A tryptophan on a β-strand, flanked by leucines and charged side chains, marks this site on the DUF1893 domain-containing protein of a Synergistaceae bacterium.

Target sequence: MMVKDELTVPNDVIQRARSIIAAGEAGCILIKDGHITDIEKGRGLSPLMGLYRKKGNKLEGAFVVDKVVGKAAAMLCVCAGAKGVFAELISLPAAEYLKDRRIPRSWAELSVNIKNRQGDGICPMESSVLDEEDPQAGLKKICDTLEKIKKLETIKEL

Starting nanobody: QVQLVESGGGLVQAGDSLRLSCAASGRTSSNYLEGWFRQALGKEREFVAVISSSDGSPYYTDSVKGRFTISRDNAKNTVYLQMNSLKPEDTAVYYCARLDSKSNGGTNLSDFFDYWGQGTQVTVSS

Computed backbone of the complex, before any changes:
């Protein structure tokens, strides 16, 4: 039984964050001390990674509200010291990963896997970490995968 | 309303195989997760395996990966759990369960499954 950490964020603040995301105005929102502290636009893992890499690691101690949380996002939250997660959609690997590391999490919808954009396979970022359990090794795989994606997008621009 | 009936349990030796079946009847949503939990004597019910009704994707708890395979026969509305290389620690009552995928959730997966079978005993002797 998980007993150490409770969700301490007021439900009305969580619902406000969800409304902002549903309106298309954010990809990820941070809540600290019962208040929204960061609203970050973007898709996929980019908003979370950006918030992690900022001076002072903004994810530390934050309650994260996100649209889609796969195992990669979950591993990043563990590495960054997030205190809790709400996801509109969470994958089973992500939900179990967070539970095992005692980070409270909740969701509106549960799925077996996060799909790629075409819906016919697993999201590439998710695939890169499915077999990884160590948070730091996972972070390295995430960073490597993001760099590969960035290089491919740069080549297409040329 | 969905009714789930398990079958296929029994007493076997370590290293043996068993196949559990879960026949479902009744009306349900078009998107659901269906699978297996187990409860050993004196322990809490634990997740074993689930399969998505929409695309057949499976997910397994670590202790059974590579030994157990979940599958679904849509024509028979039946989910199977093929259990190979059974170990004494696999001894438990096995429950079939089903979840509509849009349930709000948190904490333990078992708290969010809507429908449960009555369970079938699997005993693995050394």
């Amino acid at each position: 039984m998980m007993v150490k950490d409770e969700l301490t964020v007021p439900n009305d603040v969580i619902q406000r964050a969800r409304s902002i995301i549903a309106a298309g105005e954010a990809g990820c929102i941070l809540i600290k001390d019962g208040h929204i502290t960061d609203i970050e636009k973007g898709r996929g893992l980019s908003p979370l990674m950006g918030l992690y890499r900022k001076k002072g690691n903004k994810l530390e101690g934050a309650f994260v509200v996100d649209k889609v949380v796969g195992k990669a996002a979950a591993m990043l939250c563990v590495c960054a010291g997030a205190k809790g997660v709400f996801a509109e959609l969470i994958s089973l690997p992500a939900a179990e990963y967070l539970k095992d590391r005692r980070i409270p999490r909740s969701w509106a919808e549960l799925s077996v896997n996060i799909k790629n954009r075409q819906g016919d396979g697993i999201c590439p970022m998710e695939s890169s970490v499915l077999d990884e359990e160590d948070p730091q090794a996972g972070l390295k795989k995430i960073c490597d995968t993001l760099e590969k994606i960035k290089k491919l997008e740069t080549i297409k621009e040329l | 309303q969905v009714q789930l009936v398990e079958s296929g349990g029994g007493l076997v030796q370590a290293g043996d195989s068993l196949r559990l079946s879960c026949a479902a009847s009744g009306r349900t949503s078009s998107n659901y997760l269906e699978g297996w939990f187990r409860q050993a004597l004196g322990k809490e019910r634990e997740f074993v395996a689930v399969i998505s009704s929409s695309d057949g994707s499976p997910y397994y708890t670590d202790s059974v990966k590579g030994r157990f395979t979940i599958s679904r026969d849509n024509a028979k509305n039946t989910v199977y759990l093929q259990m190979n290389s059974l170990k004494p620690e696999d001894t438990a009552v096995y429950y079939c369960a089903r979840l509509d995928s849009k349930s709000n959730g948190g904490t333990n997966l078992s708290d969010f499954f809507d429908y449960w079978g009555q369970g079938t005993q699997v005993t693995v002797s050394s």

All structures and outcomes here come from computation, not experiment. Numbering runs sequentially along each chain, without an antibody scheme, and edited residues are always the nanobody's.

## Design 1

The starting nanobody receives tyrosine in place of both Asp55 and Asn108, and arginine in place of Leu109. Asp55 pairs with target Lys115, and Leu109 rests against target Leu92, Glu96 and Trp107. Following these edits, the predicted complex is far less stable. No reliable pose emerges, plausibly because a salt bridge disappears and a charge enters a hydrophobic patch.

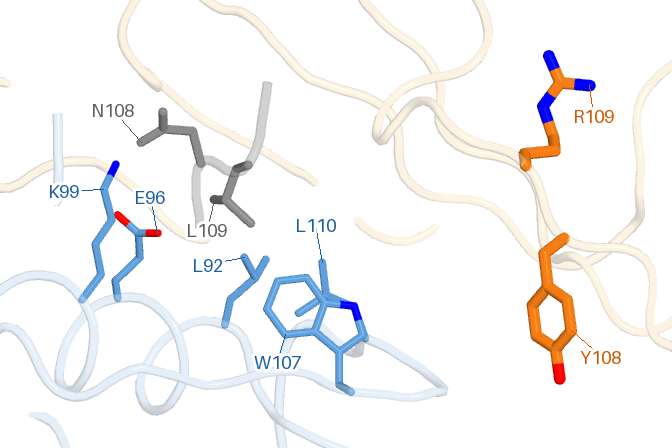
Arginine 109 and tyrosine 108 overlaid on the earlier pose near target Leu92 and Trp107, with old side chains gray, new ones orange and target residues blue. In every panel, a dashed line is a polar contact in that particular model; some don't hold up in repeat predictions, and the text doesn't count them.

## Design 2

Alanine comes in place of Pro58, which grazes target Val112, and glycine in place of Phe112, which lies against target Trp107. Predicted affinity rises sharply, making this the running best. Ala58 still only grazes and Gly112 has no steady partner, so contacts do not explain the gain.

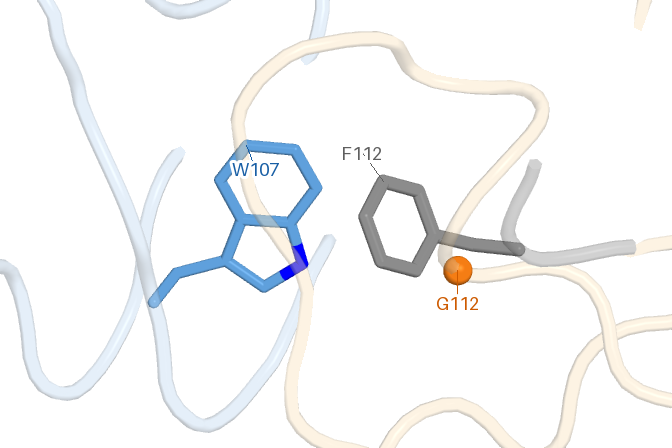
Glycine in place of Phe112, beside target Trp107.

## Design 3

This design has phenylalanine in place of Ser101, which lacks steady contacts, and asparagine in place of Lys102, which pairs with target Glu109. In the model, it appears to fall far below the running best. Its placement is uncertain; the lost salt bridge or added bulk may unsettle CDR3.

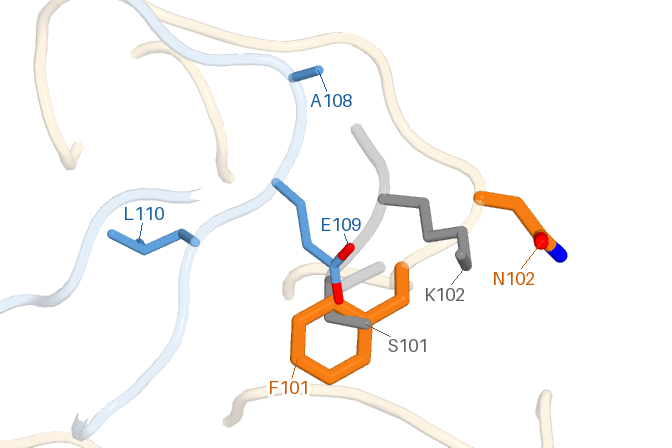
Phenylalanine 101 and asparagine 102 overlaid on the earlier pose near target Glu109.

## Design 4

The edits are lysine in place of Ser57, aspartate in place of Ala58 and tyrosine in place of Asn108. Ser57 and Ala58 adjoin target Val112, while Asn108 skims target Lys99 and Arg105. When these are introduced, the modelled complex is weaker. Binder Gly106 gains a hydrogen bond to target Arg105, but binder Leu109 leaves target Glu96, and no clear cause emerges.

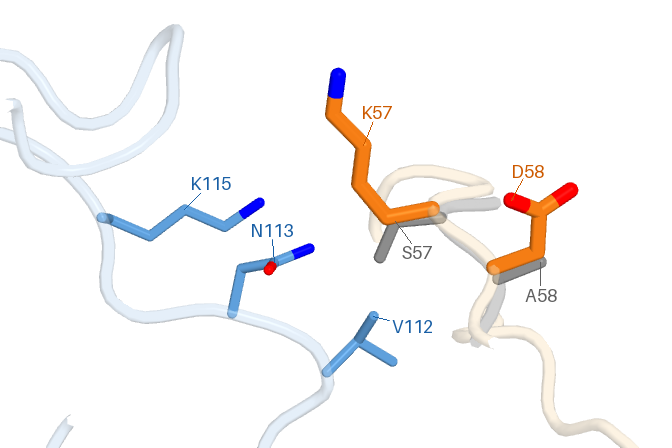
Lysine 57 and aspartate 58 near target Val112 and Lys115.

## Design 5

Here glycine stands in place of Leu33, glutamate in place of Tyr59 and lysine in place of Thr107. The originals meet, respectively, target Leu110, the target helix at Leu92, Pro93 and Glu96, and target Arg105. The computed complex is much less stable after these edits. It lacks a dependable pose, perhaps because packing is lost and Glu59 repels target Glu96.

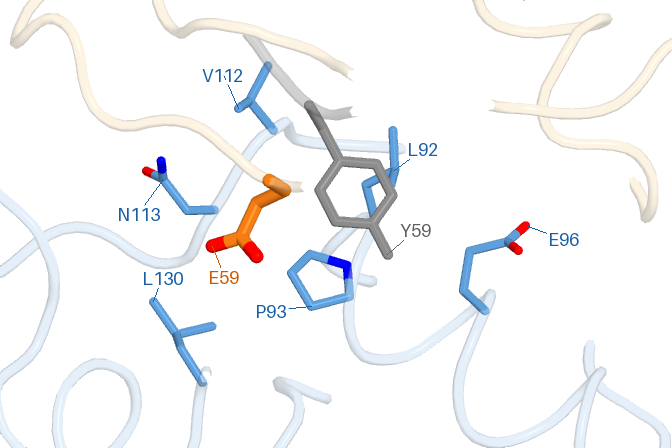
Glutamate in place of Tyr59, near target Leu92, Pro93 and Glu96.

## Design 6

Alanine comes in place of the helix-facing Tyr59, leucine in place of Gly105 and serine in place of Thr107. Gly105 and Thr107 bond through their backbones to target Trp107 and Arg105. Predicted affinity drops steeply. No pose is trustworthy; losing the aromatic ring is a possible cause, though no edit is isolated.

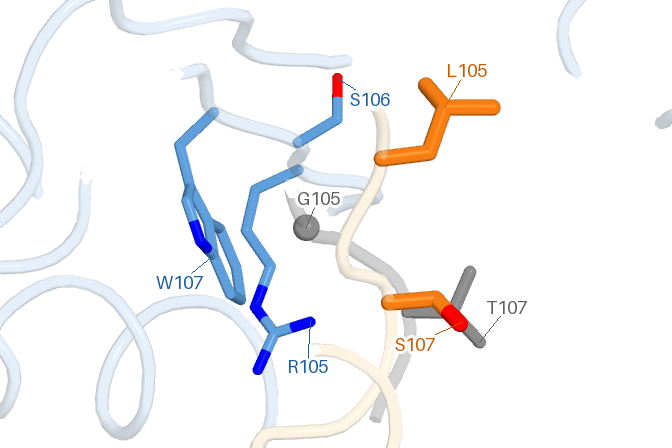
Leucine 105 and serine 107 near target Arg105 and Trp107.

## Design 7

CDR3 takes leucine in place of Gly105, valine in place of Leu109 and phenylalanine in place of the unengaged Gly112. Gly105 bonds to target Trp107, and Leu109 contacts target Leu92, Glu96, Trp107 and Leu110. With these in place, the binder is predicted to outbind the running best, and succeeds it.

Leu105 now meets target Phe86 and Ala108, while the backbone bond to target Trp107 passes to binder Gly106. Val109 retains target Leu92 and Trp107, and Phe112 covers target Trp107 and Leu110. Broader hydrophobic cover of the strand probably helps, and the value of Phe112 may depend on its neighbours.

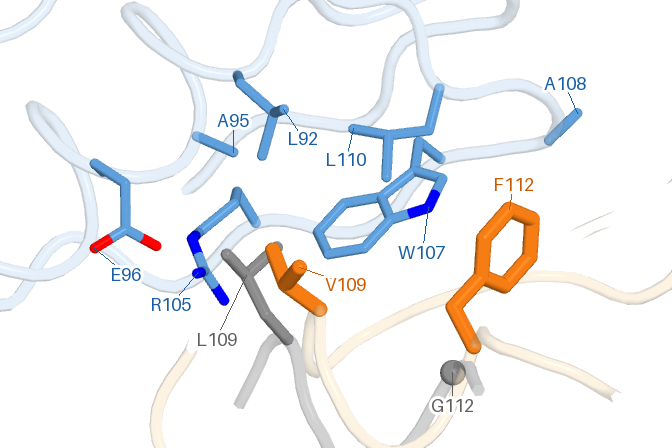
Valine 109 and phenylalanine 112 near target Leu92, Trp107 and Leu110.

## Design 8

Asparagine goes in place of Ser54, which hydrogen-bonds to target Lys115, and proline in place of Tyr59, which covers target Leu92 and Pro93. Following these edits, the modelled complex is far less stable. No convincing pose remains, perhaps because proline removes the aromatic ring and distorts the CDR2 backbone.

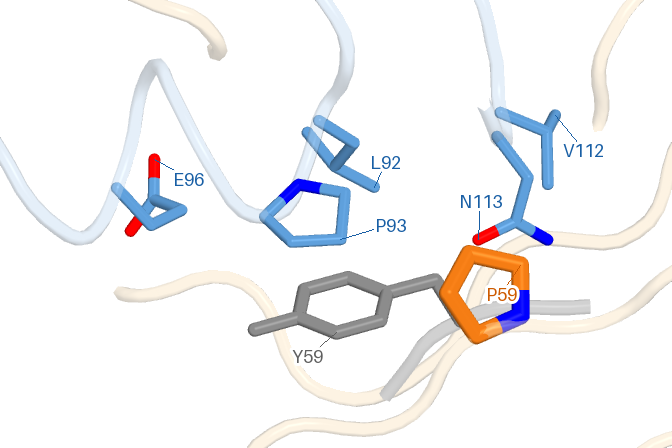
Proline in place of Tyr59, near target Leu92 and Pro93.

## Design 9

This design carries asparagine in place of Lys102, arginine in place of Asn104 and aspartate in place of Asn108. The first two originals brush target Ala108, the third target Trp107. Predicted affinity goes down. Asp108 forms salt bridges with target Lys99 and Arg105, and Asn102 meets target Glu109, so the cost may lie with Arg104, which makes only glancing contact.

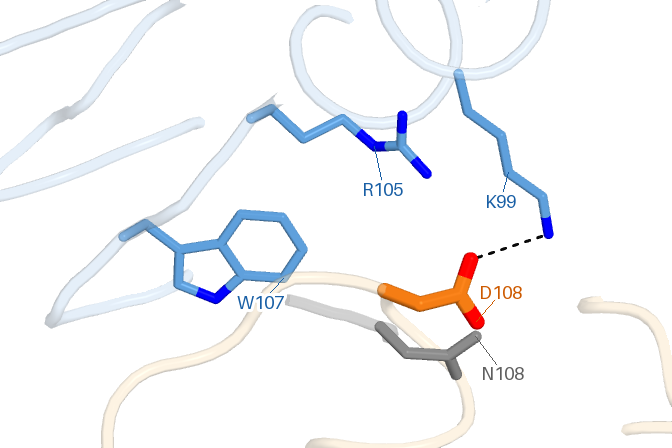
Aspartate in place of Asn108, near target Lys99 and Arg105.

## Design 10

Aspartate stands in place of both Gly106, backbone-bonded to target Trp107, and Asn108, which grazes that tryptophan. The binder is predicted to trail the running best by far. The pose shifts: Asp108 engages target Arg105, but the bond to target Trp107 and some hydrophobic packing vanish. Position 106 may not accommodate aspartate.

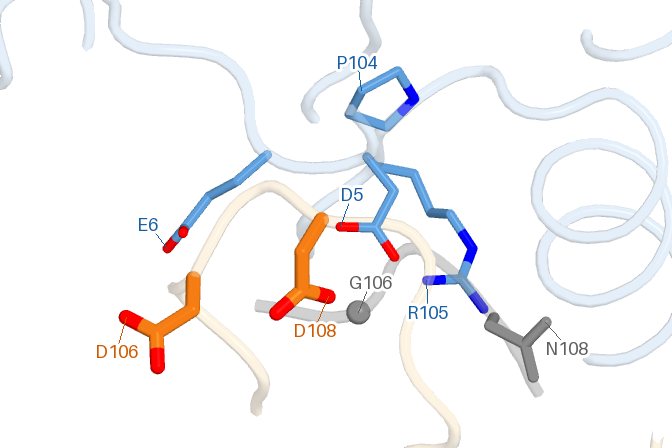
Aspartates 106 and 108 near target Pro104 and Arg105, with the old binder overlaid on the new pose.

## Design 11

The edits are serine in place of Gly106, glutamine in place of Asn108 and tyrosine in place of Phe112, all bordering target Trp107. When they are introduced, the computed complex is weaker. Ser106 keeps the backbone bond and Tyr112 adds a hydrogen bond to the backbone of target Leu110, leaving the decline unexplained by contacts.

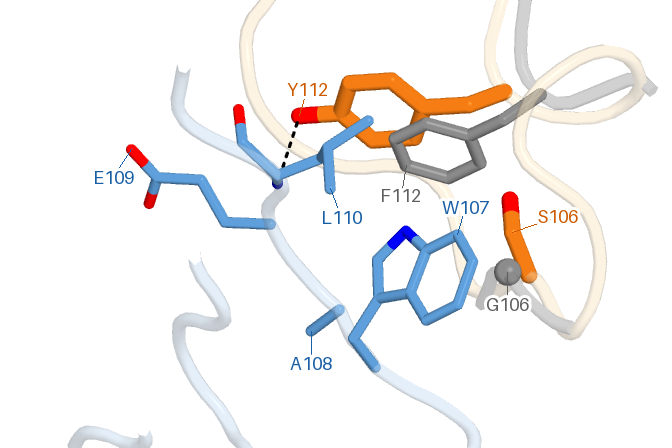
Tyrosine 112 and serine 106 near target Trp107 and Leu110.

## Design 12

Glycine comes in place of Asp55, proline in place of Leu105 and aspartate in place of Asn108. Asp55 pairs with target Lys115, and Leu105 covers target Phe86 and Ala108. The resulting complex is predicted to be much less stable. Its pose is unresolved, possibly reflecting the missing salt bridge or a loop constrained by proline.

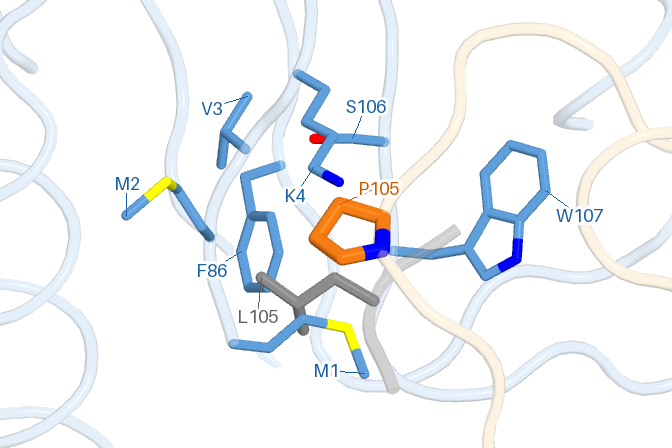
Proline in place of Leu105, near target Phe86 and Trp107.

## Design 13

Here asparagine stands in place of Ser57, histidine in place of Asn104 and isoleucine in place of Phe113. The originals lightly touch target Val112 and Asn113, Ala108, and Leu110, respectively. Predicted affinity falls sharply. His104 gains a backbone bond to target Ala108 and Ile113 loses only a marginal contact, which explains little; Phe113 might support CDR3 from within.

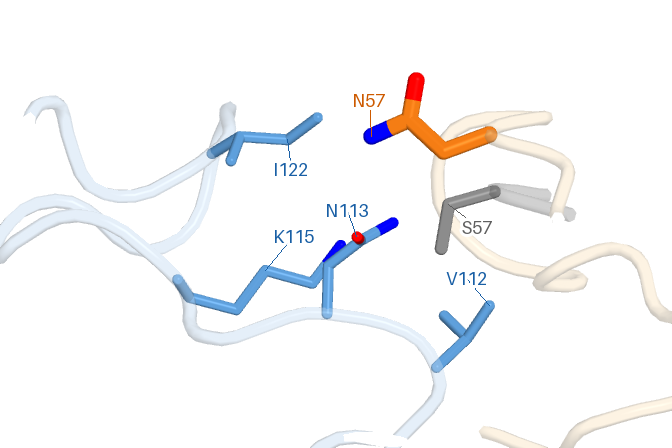
Asparagine in place of Ser57, near target Val112, Asn113 and Lys115.

## Design 14

This design has phenylalanine in place of Tyr59, tyrosine in place of Asn104 and glutamate in place of Gly106. The originals face the target's helix, Ala108 and Trp107, respectively. In the model, it appears to underperform the running best greatly. No pose is reliable; glutamate may disrupt the strand pairing, although the other edits could contribute.

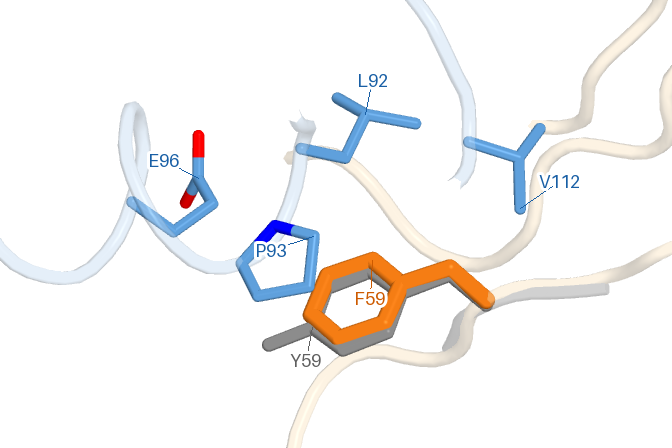
Phenylalanine in place of Tyr59, near target Leu92 and Pro93.

## Design 15

Serine goes in place of both Leu33, which leans on target Leu110, and Asn108, which skims target Trp107. With these introduced, the predicted complex is weaker. Ser108 behaves much as before, whereas Ser33 merely grazes target Val112, suggesting that lost cover of target Leu110 matters.

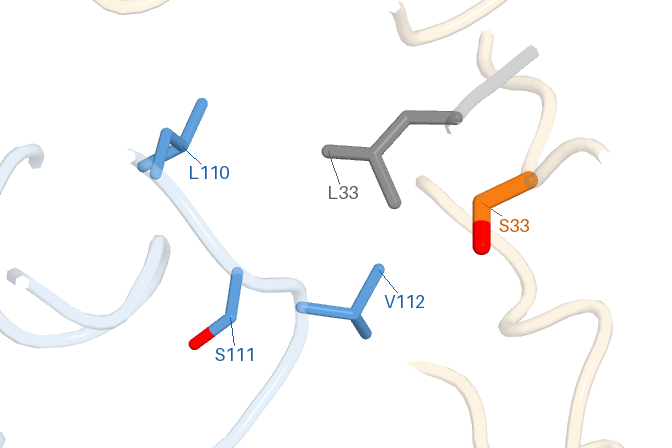
Serine in place of Leu33, near target Leu110 and Val112.

## Design 16

The edits are asparagine in place of Lys102, aspartate in place of Asn108 and valine in place of Ser110. Lys102 brushes target Ala108, Asn108 brushes target Trp107, and Ser110 has no steady partner. Following these edits, the modelled complex is more stable, and all are carried forward.

Asp108 pairs with target Lys99 and Arg105, and binder Leu99 reaches target Leu110, while Asn102 and Val110 make no lasting contact. Complementary charge probably helps, but Design 9 has the same salt bridges, so retaining Asn104 or adding Val110 seems to matter too.

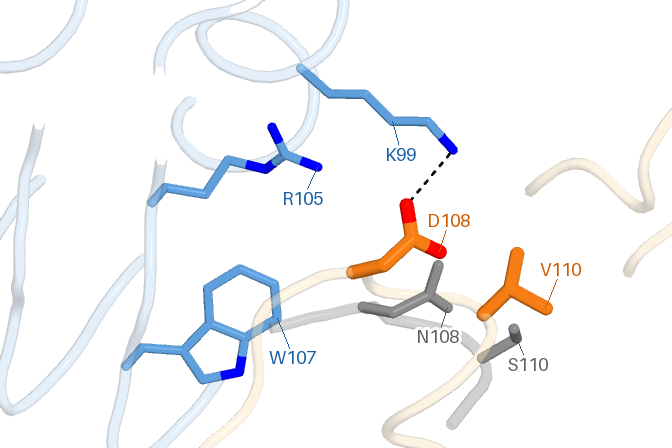
Aspartate 108 and valine 110, with target Lys99, Arg105 and Trp107.

## Design 17

Tryptophan comes in place of both Val50 and Tyr59, which contact target Leu92, and tyrosine in place of Gly106, the backbone partner of target Trp107. Predicted affinity goes down steeply. No credible pose is found, plausibly because the larger rings crowd closely fitted positions.

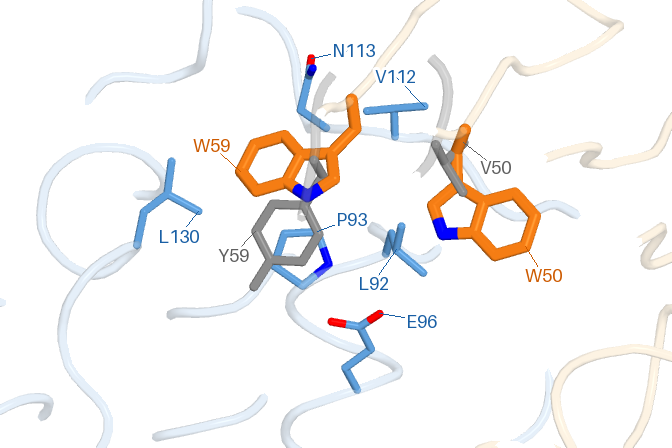
Tryptophans 50 and 59 near target Leu92 and Pro93.

## What the predictions favor

Design 16 is the best overall, with predicted binding far stronger than at the start. It retains Ala58, Asn102, Leu105, Asp108, Val109 and Val110, with Phe112 restored.

Final sequence: QVQLVESGGGLVQAGDSLRLSCAASGRTSSNYLEGWFRQALGKEREFVAVISSSDGSAYYTDSVKGRFTISRDNAKNTVYLQMNSLKPEDTAVYYCARLDSNSNLGTDVVDFFDYWGQGTQVTVSS

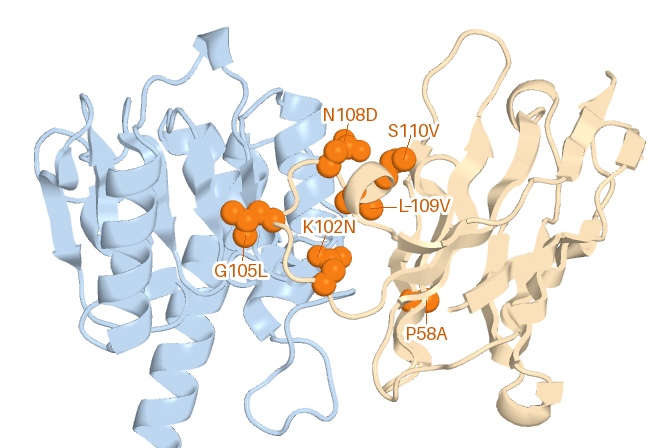
The final complex, with the target pale blue, the binder pale orange and side chains that differ from the start as orange spheres.

The predictions favor a CDR3 that pairs with the target strand through Gly106 and Thr107, and surrounds target Trp107 with hydrophobic side chains at binder positions 105, 109 and, in this loop arrangement, 112. Binder Leu33 and Leu99 cover target Leu110, while binder Phe47, Val50 and Tyr59 cover the helix around target Leu92. At the rim, binder aspartates suit the basic residues: Asp55 for target Lys115, and Asp108 for target Lys99 and Arg105.

The predictions disfavor replacing binder Tyr59, Gly106, Asp55 or Asn104, shrinking Leu33, or putting arginine at binder position 109, although each was tested only alongside other edits. Extra hydrogen bonds or salt bridges alone do not ensure higher predicted affinity.